The starting design is a 92-residue minibinder that lays its first and third helices against a helix and the adjoining loops of a TIGR04076 family protein. All structures and binding outcomes here are computed estimates, and none has been measured.

Target sequence: MILIRGELHQSPMSEDRCIRDEPWHVECCVKSQTGHCAAGHKEGDEILFTEQEVKGRICISALYSMVPKVYAMIYNARFPWLKDQCVATHTCPDGLNPVTFELVRRNPVRE

Starting design: GGSSGDDEAEAAMARFVMANINEMLRLMAAILKYQGDKLSKKKRRKYMQRYEQYRDKAHAMEASGDATPEELMKLYDEMFMFFKKMIKAIFQ

Here is the predicted structure of the unmutated complex.
């Protein structure tokens, strides 16, 4: 047994399995909102994006505006404006009552 | 108002779609810069050229002020199909 990135692994036995990097999951959380959101978003609302599905309730206009970014995050894209490549923000298109989402990608252990 | 409200709604929709086109262009550029080396040199050149064509088309449509929401959504759809192709080529 050996530790890799704080996880306990069976050294040769683990290598017998077909282990592939999984696409990332992106956890989306409402970080802030100003004024009245017509879709009813509140701080702490959570949405989960995977390659196959969206779990949770999200404003359709916000969803439309974030899908390319989320899709790219699922596949480990890197963006020069982010200090942490796993954490992005996204503000919905409502200029009067904006909702800001935090997008955090979660990944299987990688080298 | 009535007729003025319809023009404002169409203009607002066009601005909304154009903003999403520009965001996708920003994402394409970043992906090609940071992860484009995962493509062959030939494919990277082709994808960079297609990115530039979409950028130039979007820029021209924005500058003209004449693009309808429907025309912009069609461009967005074409760009997103390419965006997915680019992502698959880099990741898979």
């Amino acid at each position: 047994m050996i530790l890799i990135r704080g996880e306990l692994h069976q050294s040769p036995m683990s290598e017998d399995r077909c282990i592939r990097d999984e696409p990332w999951h992106v956890e989306c959380c409402v970080k802030s909102q100003t004024g009245h959101c017509a879709a009813g978003h509140k701080e702490g609302d959570e949405i989960l994006f995977t390659e196959q599905e969206v779990k949770g309730r999200i404003c359709i206009s916000a969803l439309y505006s974030m899908v390319p970014k989320v899709y790219a995050m699922i596949y480990n894209a890197r963006f020069p404006w982010l200090k942490d490549q796993c954490v992005a923000t996204h503000t919905c298109p409502d200029g009067l009552n904006p909702v800001t989402f935090e997008l955090v990608r979660r990944n299987p252990v990688r080298e | 108002g009535g007729s003025s409200g319809d023009d404002e709604a169409e203009a607002a929709m066009a601005r909304f779609v154009m903003a999403n086109i520009n965001e996708m262009l920003r994402l394409m550029a970043a992906i090609l810069k940071y992860q484009g080396d995962k493509l062959s040199k030939k494919k990277r050149r082709k994808y960079m050229q297609r990115y530039e064509q979409y950028r130039d088309k979007a820029h021209a449509m924005e500058a003209s002020g004449d693009a309808t929401p429907e025309e912009l959504m069609k461009l967005y759809d074409e760009m997103f199909m390419f965006f997915k192709k680019m992502i698959k080529a880099i990741f898979q």

On binder helix 1, F16 and N20 meet target Y64, M24 touches target P68, and E23 forms a salt bridge with target K69. Binder L27 sits among target P68, K69, F79 and W81, while binder A30, I31, Y34 and Q35 follow the target loop from N76 to W81. On helix 3, binder Y76, F80, F83, K84, I87 and F91 run along the target helix from Y64 to Y75. Each round makes its changes on the best design so far, called the incumbent, and is judged against it.

Round 1 flags A30→T with M73→T as probably indistinguishable from the incumbent in predicted binding. Binder A30 rests against target F79 and W81, and threonine keeps only W81. Binder M73 merely grazes target Y64, so little seems to be lost when threonine makes no lasting contact there. Neither change is kept.

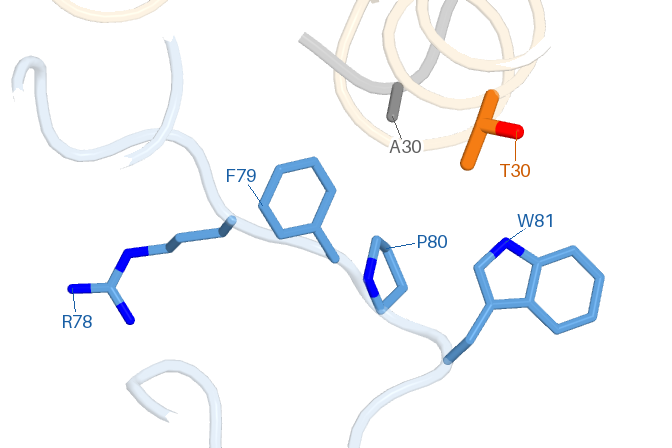
A30→T beside target F79 and W81, with the old side chain gray, the new one orange and the target's residues blue. The close-ups each come from a single predicted structure, whose polar contacts are dashed; the description keeps to bonds found in a majority of the models.

Round 2 makes Q35→T and F91→I, which per the model probably lower affinity. Binder Q35 hydrogen-bonds to the backbone of target N76 and R78, and binder F91 leans on target Y75. The variant cannot be placed reliably. Threonine may be too short to reach that backbone, but the two changes cannot be separated, and both are dropped.

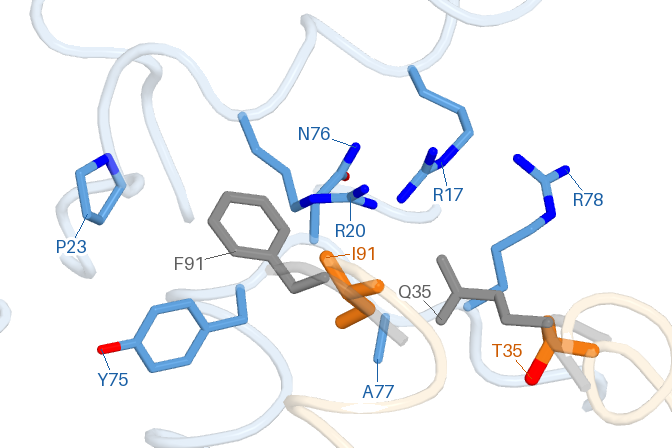
F91→I and Q35→T near target Y75, N76, A77 and R78.

Round 3 sets N20→V, E23→W and F91→W against the target: predicted unfavorable. The changes replace an amide beside target Y64 and S65, remove the salt bridge to target K69, and enlarge the ring next to target Y75. Lost charge pairing or added bulk could be responsible, though there is no trustworthy pose to check. The starting design stays.

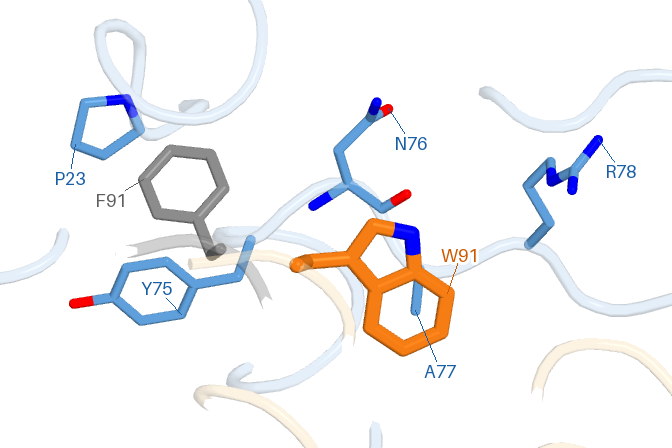
F91→W with target P23 and Y75 through R78.

Round 4 flags Q35→Y as probably level with the incumbent in modelled binding. Tyrosine keeps the backbone hydrogen bond to target R78, gives up the one to N76, and lies against target R78 and P80. The binder shifts: its Q92 reaches target Y75, while its R26 and I31 leave target W81 and A77, respectively. Gains and losses apparently cancel, and Q35 stays.

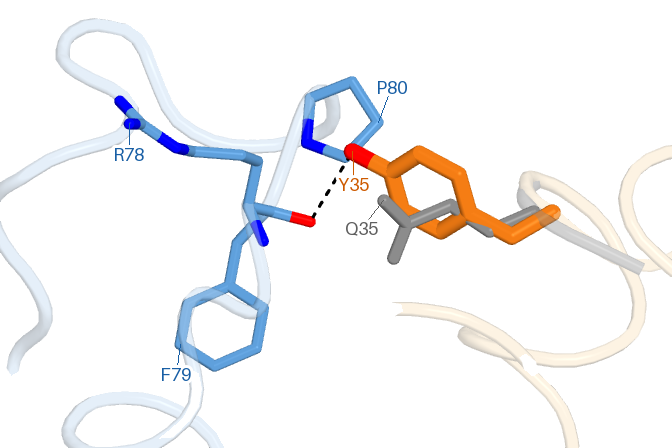
Q35→Y beside target R78, F79 and P80, with the old binder laid onto the new pose.

Round 5 makes R26→Y, which per the model probably does not alter affinity. Binder R26 touches target W81 but also holds its positive charge near target K69. Tyrosine keeps the W81 contact and removes the like-charge pairing, so that repulsion seems to cost little. The change is not kept.

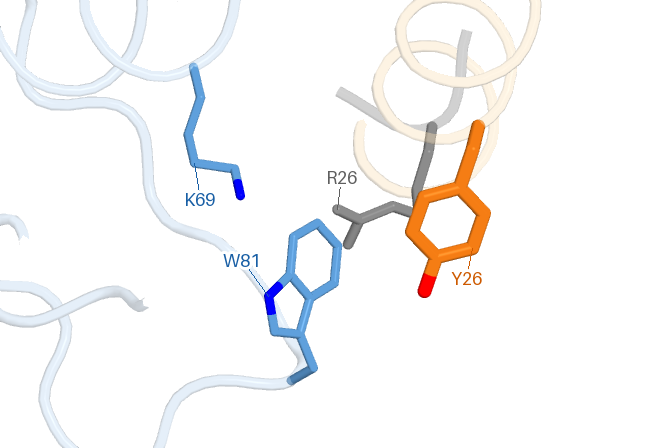
R26→Y with target K69 and W81.

Round 6 combines L27→H, A30→I and F91→N, and the prediction is strongly unfavorable. No dependable pose emerges. Histidine brings a polar ring to where binder L27 nestles among target P68, K69, F79 and W81. Isoleucine adds bulk beside target F79 and W81, and asparagine replaces the ring against target Y75. Disturbing the leucine's nonpolar site is a plausible cause, but it is not isolated. All three are dropped.

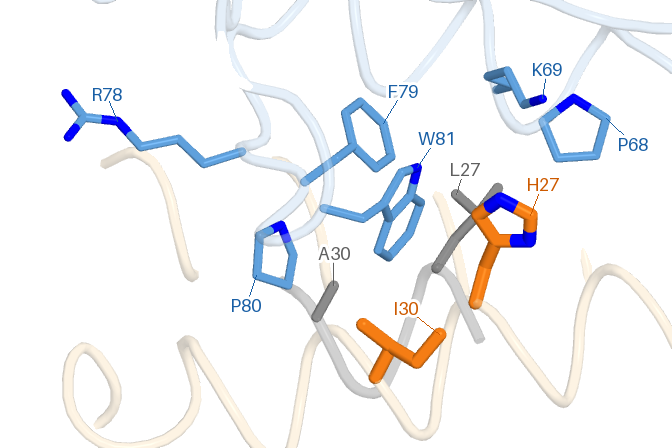
L27→H and A30→I among target P68, K69, F79 and W81.

Round 7 flags I87→F as probably far looser than the incumbent in predicted binding. Binder I87 fits between target Y71, A72 and Y75, and with phenylalanine the model finds no convincing placement for the binder. Both side chains are hydrophobic, so shape is the likely problem: a large, rigid ring may hold the helices apart. I87 stays.

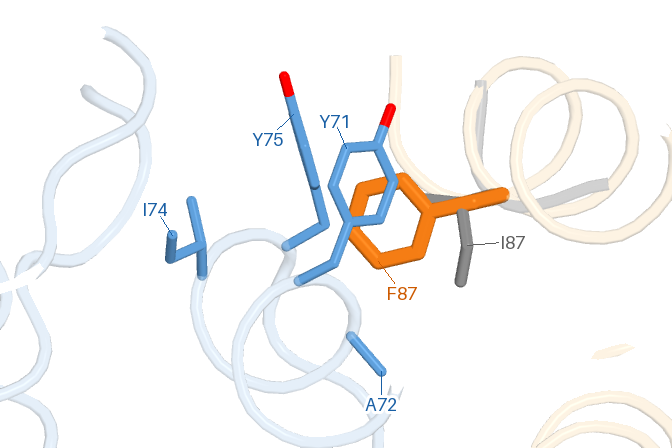
I87→F near target Y71, A72 and Y75, with the variant laid onto the earlier design's pose.

Round 8 makes L27→E and M73→L, which per the model probably reduce affinity. The variant's position is uncertain. Glutamate might in principle pair with target K69, but it would also put a charge against target P68, F79 and W81. Since binder M73 is peripheral, suspicion falls on position 27, without proof. Neither change is kept.

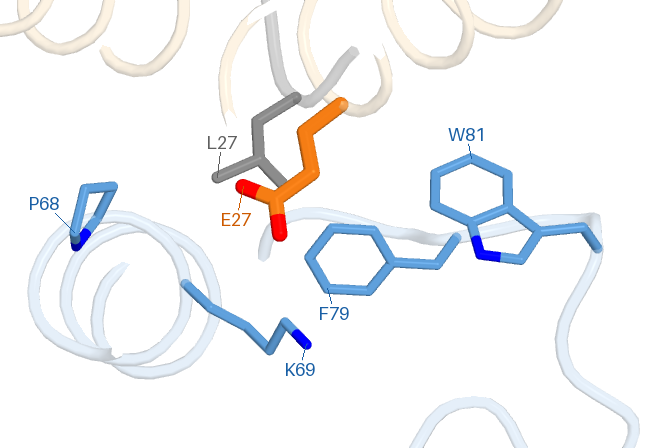
L27→E among target P68, K69, F79 and W81.

Round 9 sets Y34→M and K88→R against the target: predicted strongly favorable. Binder M34 touches target R78 and P80, as the tyrosine does. Binder K88 only brushes target Y71, whereas R88 lies against target Y75. Flexible methionine may follow the loop more closely, and arginine's flat end suits an aromatic neighbor, but neither can take the credit alone. Both enter the new incumbent.

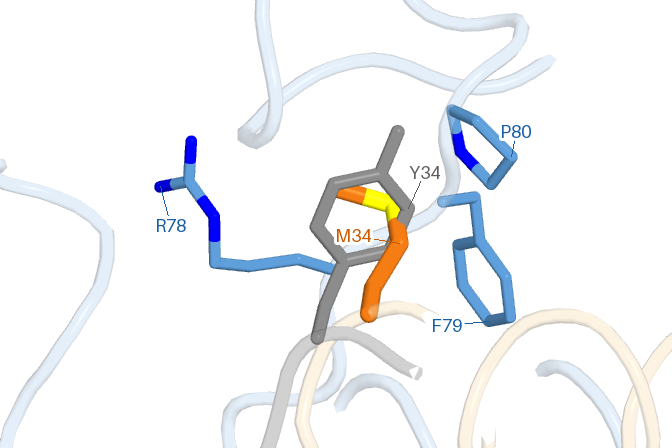
Y34→M beside target R78, F79 and P80.

Round 10 flags N20→T as probably no tighter or looser than the incumbent in the model. Threonine keeps the contacts with target Y64 and S65. Elsewhere, binder A19 reaches target P93, and binder Y76 gains target P68 and a hydrogen bond to the backbone of target Y64, while binder R88 leaves target Y75. The rearrangement brings no evident net gain, and N20 stays.

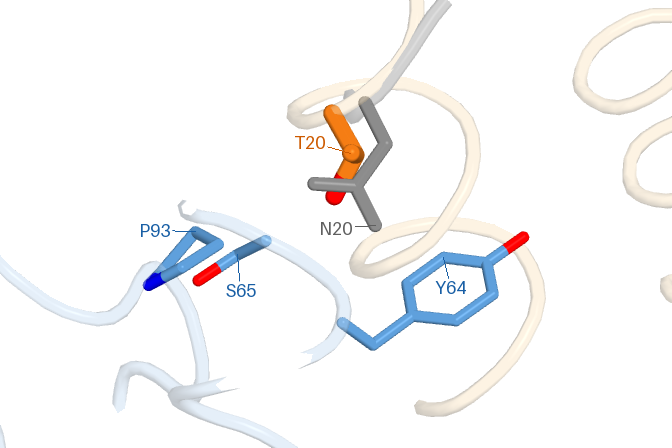
N20→T with target Y64, S65 and P93.

Round 11 makes I87→M, which per the model probably lowers affinity. Methionine still meets target Y71 and A72 but loses target Y75, as does binder R88. A longer, unbranched side chain seems to fit this spot less neatly than compact isoleucine. The change is dropped.

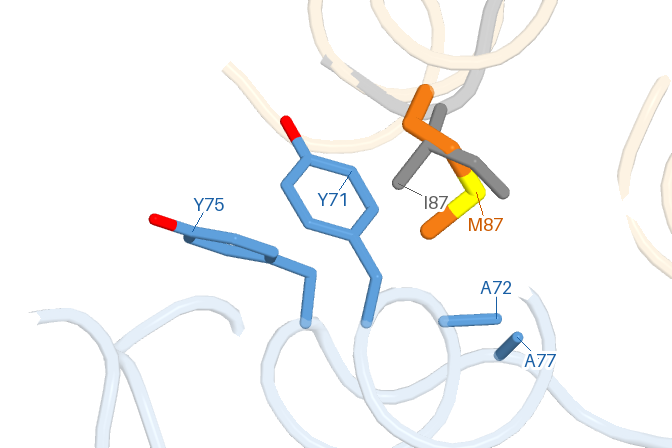
I87→M with target Y71, A72, Y75 and A77.

Round 12 sets R88→L against the target: no predicted effect. Leucine takes over the contact with target Y75, while binder F91 loses a contact it has with target A77 in the incumbent. This suggests that position 88 does not need a positive charge, and that nonpolar surface serves about as well. R88 stays.

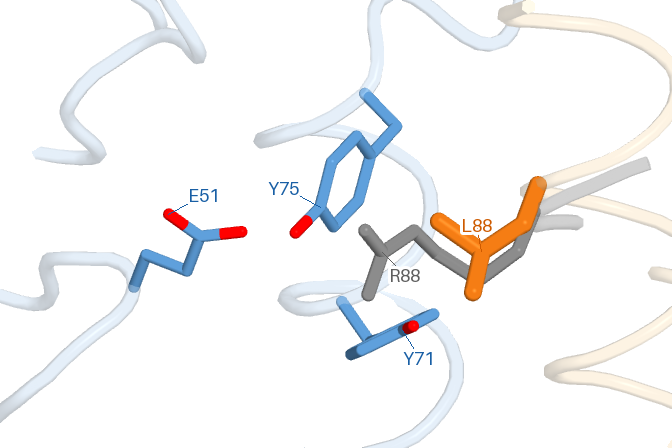
R88→L near target E51, Y71 and Y75.

Round 13 flags F80→M as probably indistinguishable from the incumbent in computed binding. Binder F80 covers target V67 and P68, whereas methionine reaches only P68, and binder R88 again leaves target Y75. An aromatic ring appears optional here when another hydrophobic side chain stands in. F80 is retained.

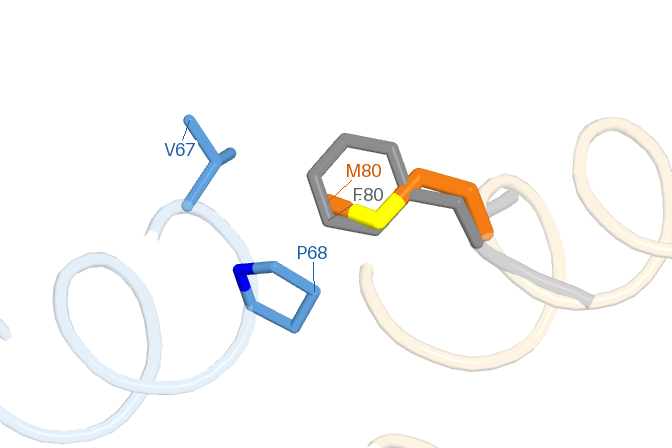
F80→M beside target V67 and P68.

Round 14 makes F16→R, which per the model probably leaves affinity unchanged. In the incumbent, binder F16 rests on target S61, Y64 and P93, while arginine only skims target D94. The contacts do not explain why giving up that packing costs so little. The change is not kept.

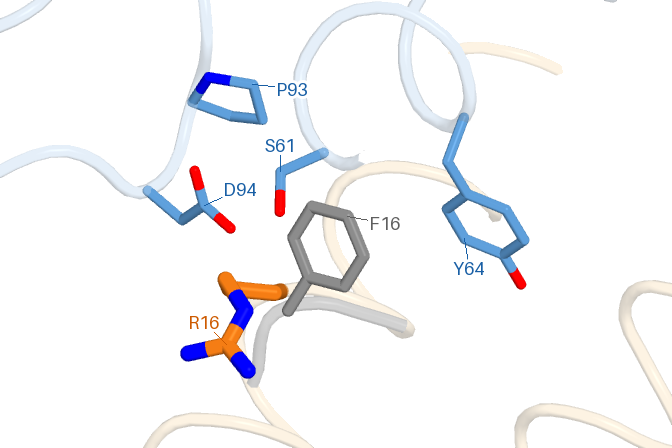
F16→R with target S61, Y64, P93 and D94.

Round 15 tries R26→N, and the prediction is neutral. Asparagine removes the positive charge near target K69 but hardly reaches target W81, and binder F91 trades target A77 for D21. Taken with the tyrosine in round 5, this suggests that position 26 is tolerant. R26 stays.

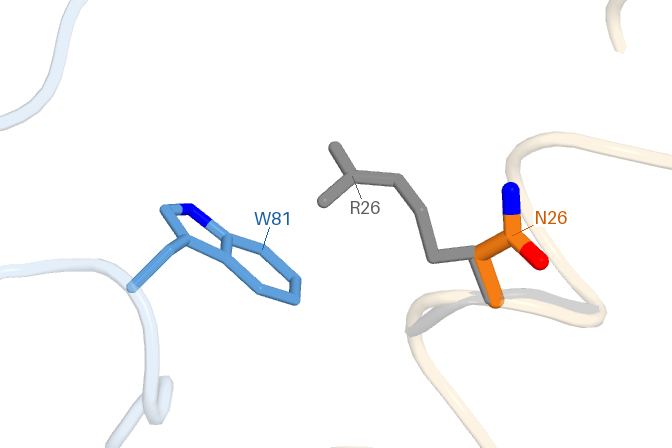
R26→N beside target W81.

Round 16 flags I87→V as probably tighter than the incumbent in predicted binding. Valine keeps the contacts with target Y71, A72 and Y75 despite having one carbon fewer. Binder R88 gains target Y71, and binder F91 loses target A77. A small branched side chain may let the helices settle together, which would also fit the results for phenylalanine and methionine. V87 is carried forward.

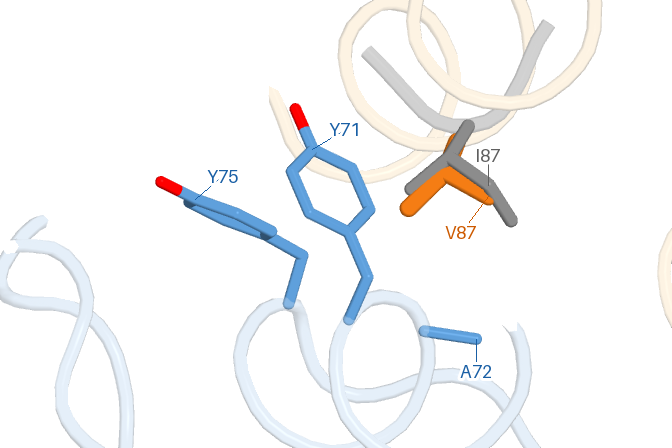
I87→V among target Y71, A72 and Y75.

Round 17 makes A30→G, M73→K and F91→N, which per the model probably boost affinity. Binder A30 by now rests on target P80 and W81, and glycine only grazes that loop, while binder K33 gains target P80. Binder position 73 has no stable contact before or after. Binder N91 gives up phenylalanine's contact with target D21, keeps Y75 and N76, and adds a hydrogen bond to the backbone of Y75. That bond may help, but no change is isolated. All three are carried forward.

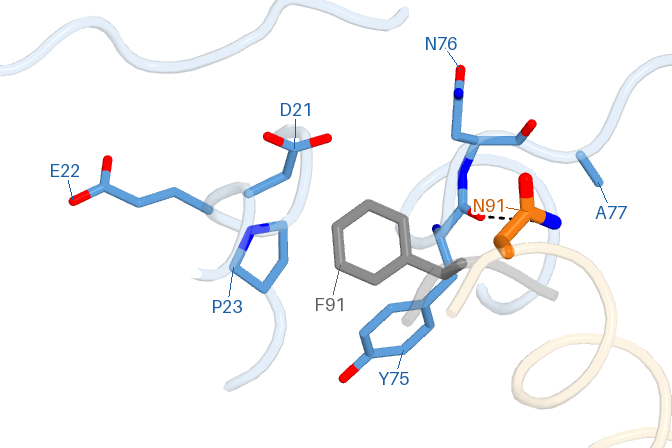
F91→N near target D21, Y75, N76 and A77.

The best design overall is the one from round 17, carrying A30→G, Y34→M, M73→K, I87→V, K88→R and F91→N. It is predicted to bind far better than the start, and its interface is modelled with confidence.

Final design: GGSSGDDEAEAAMARFVMANINEMLRLMAGILKMQGDKLSKKKRRKYMQRYEQYRDKAHAMEASGDATPEELKKLYDEMFMFFKKMVRAINQ

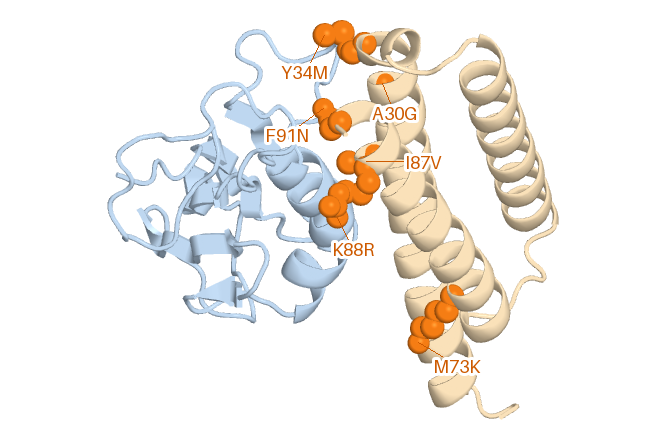
The whole final complex, with the target pale blue, the binder pale orange and the side chains that differ from the start as orange spheres.

The predictions favor a hydrophobic center over target P68, A72 and F79, supplied by binder M24, L27, I31, F80 and F83, although 24, 31 and 83 are never varied. The clearest preference is at binder position 87, facing target Y71 and A72: valine does best, isoleucine next, methionine worse and phenylalanine far worse.

Around that center, the favored design keeps a salt bridge from binder E23 to target K69 and uses the amides of binder Q35 and N91 to hydrogen-bond to the target backbone at Y75, N76 and R78. Binder M34 against the target loop and R88 against target Y71 and Y75 are favored as a pair, though leucine also serves at 88. Binder G30, K73 and N91 are likewise supported only as a group. Binder positions 16, 20, 26, 35 and 80 tolerate the single changes tried, without predicted gain.

The predictions argue most directly against long or bulky side chains at binder position 87. Less firmly, because the evidence comes from combined changes, they discourage a polar or charged residue at 27, a short one at 35, and tryptophan at 23 or 91.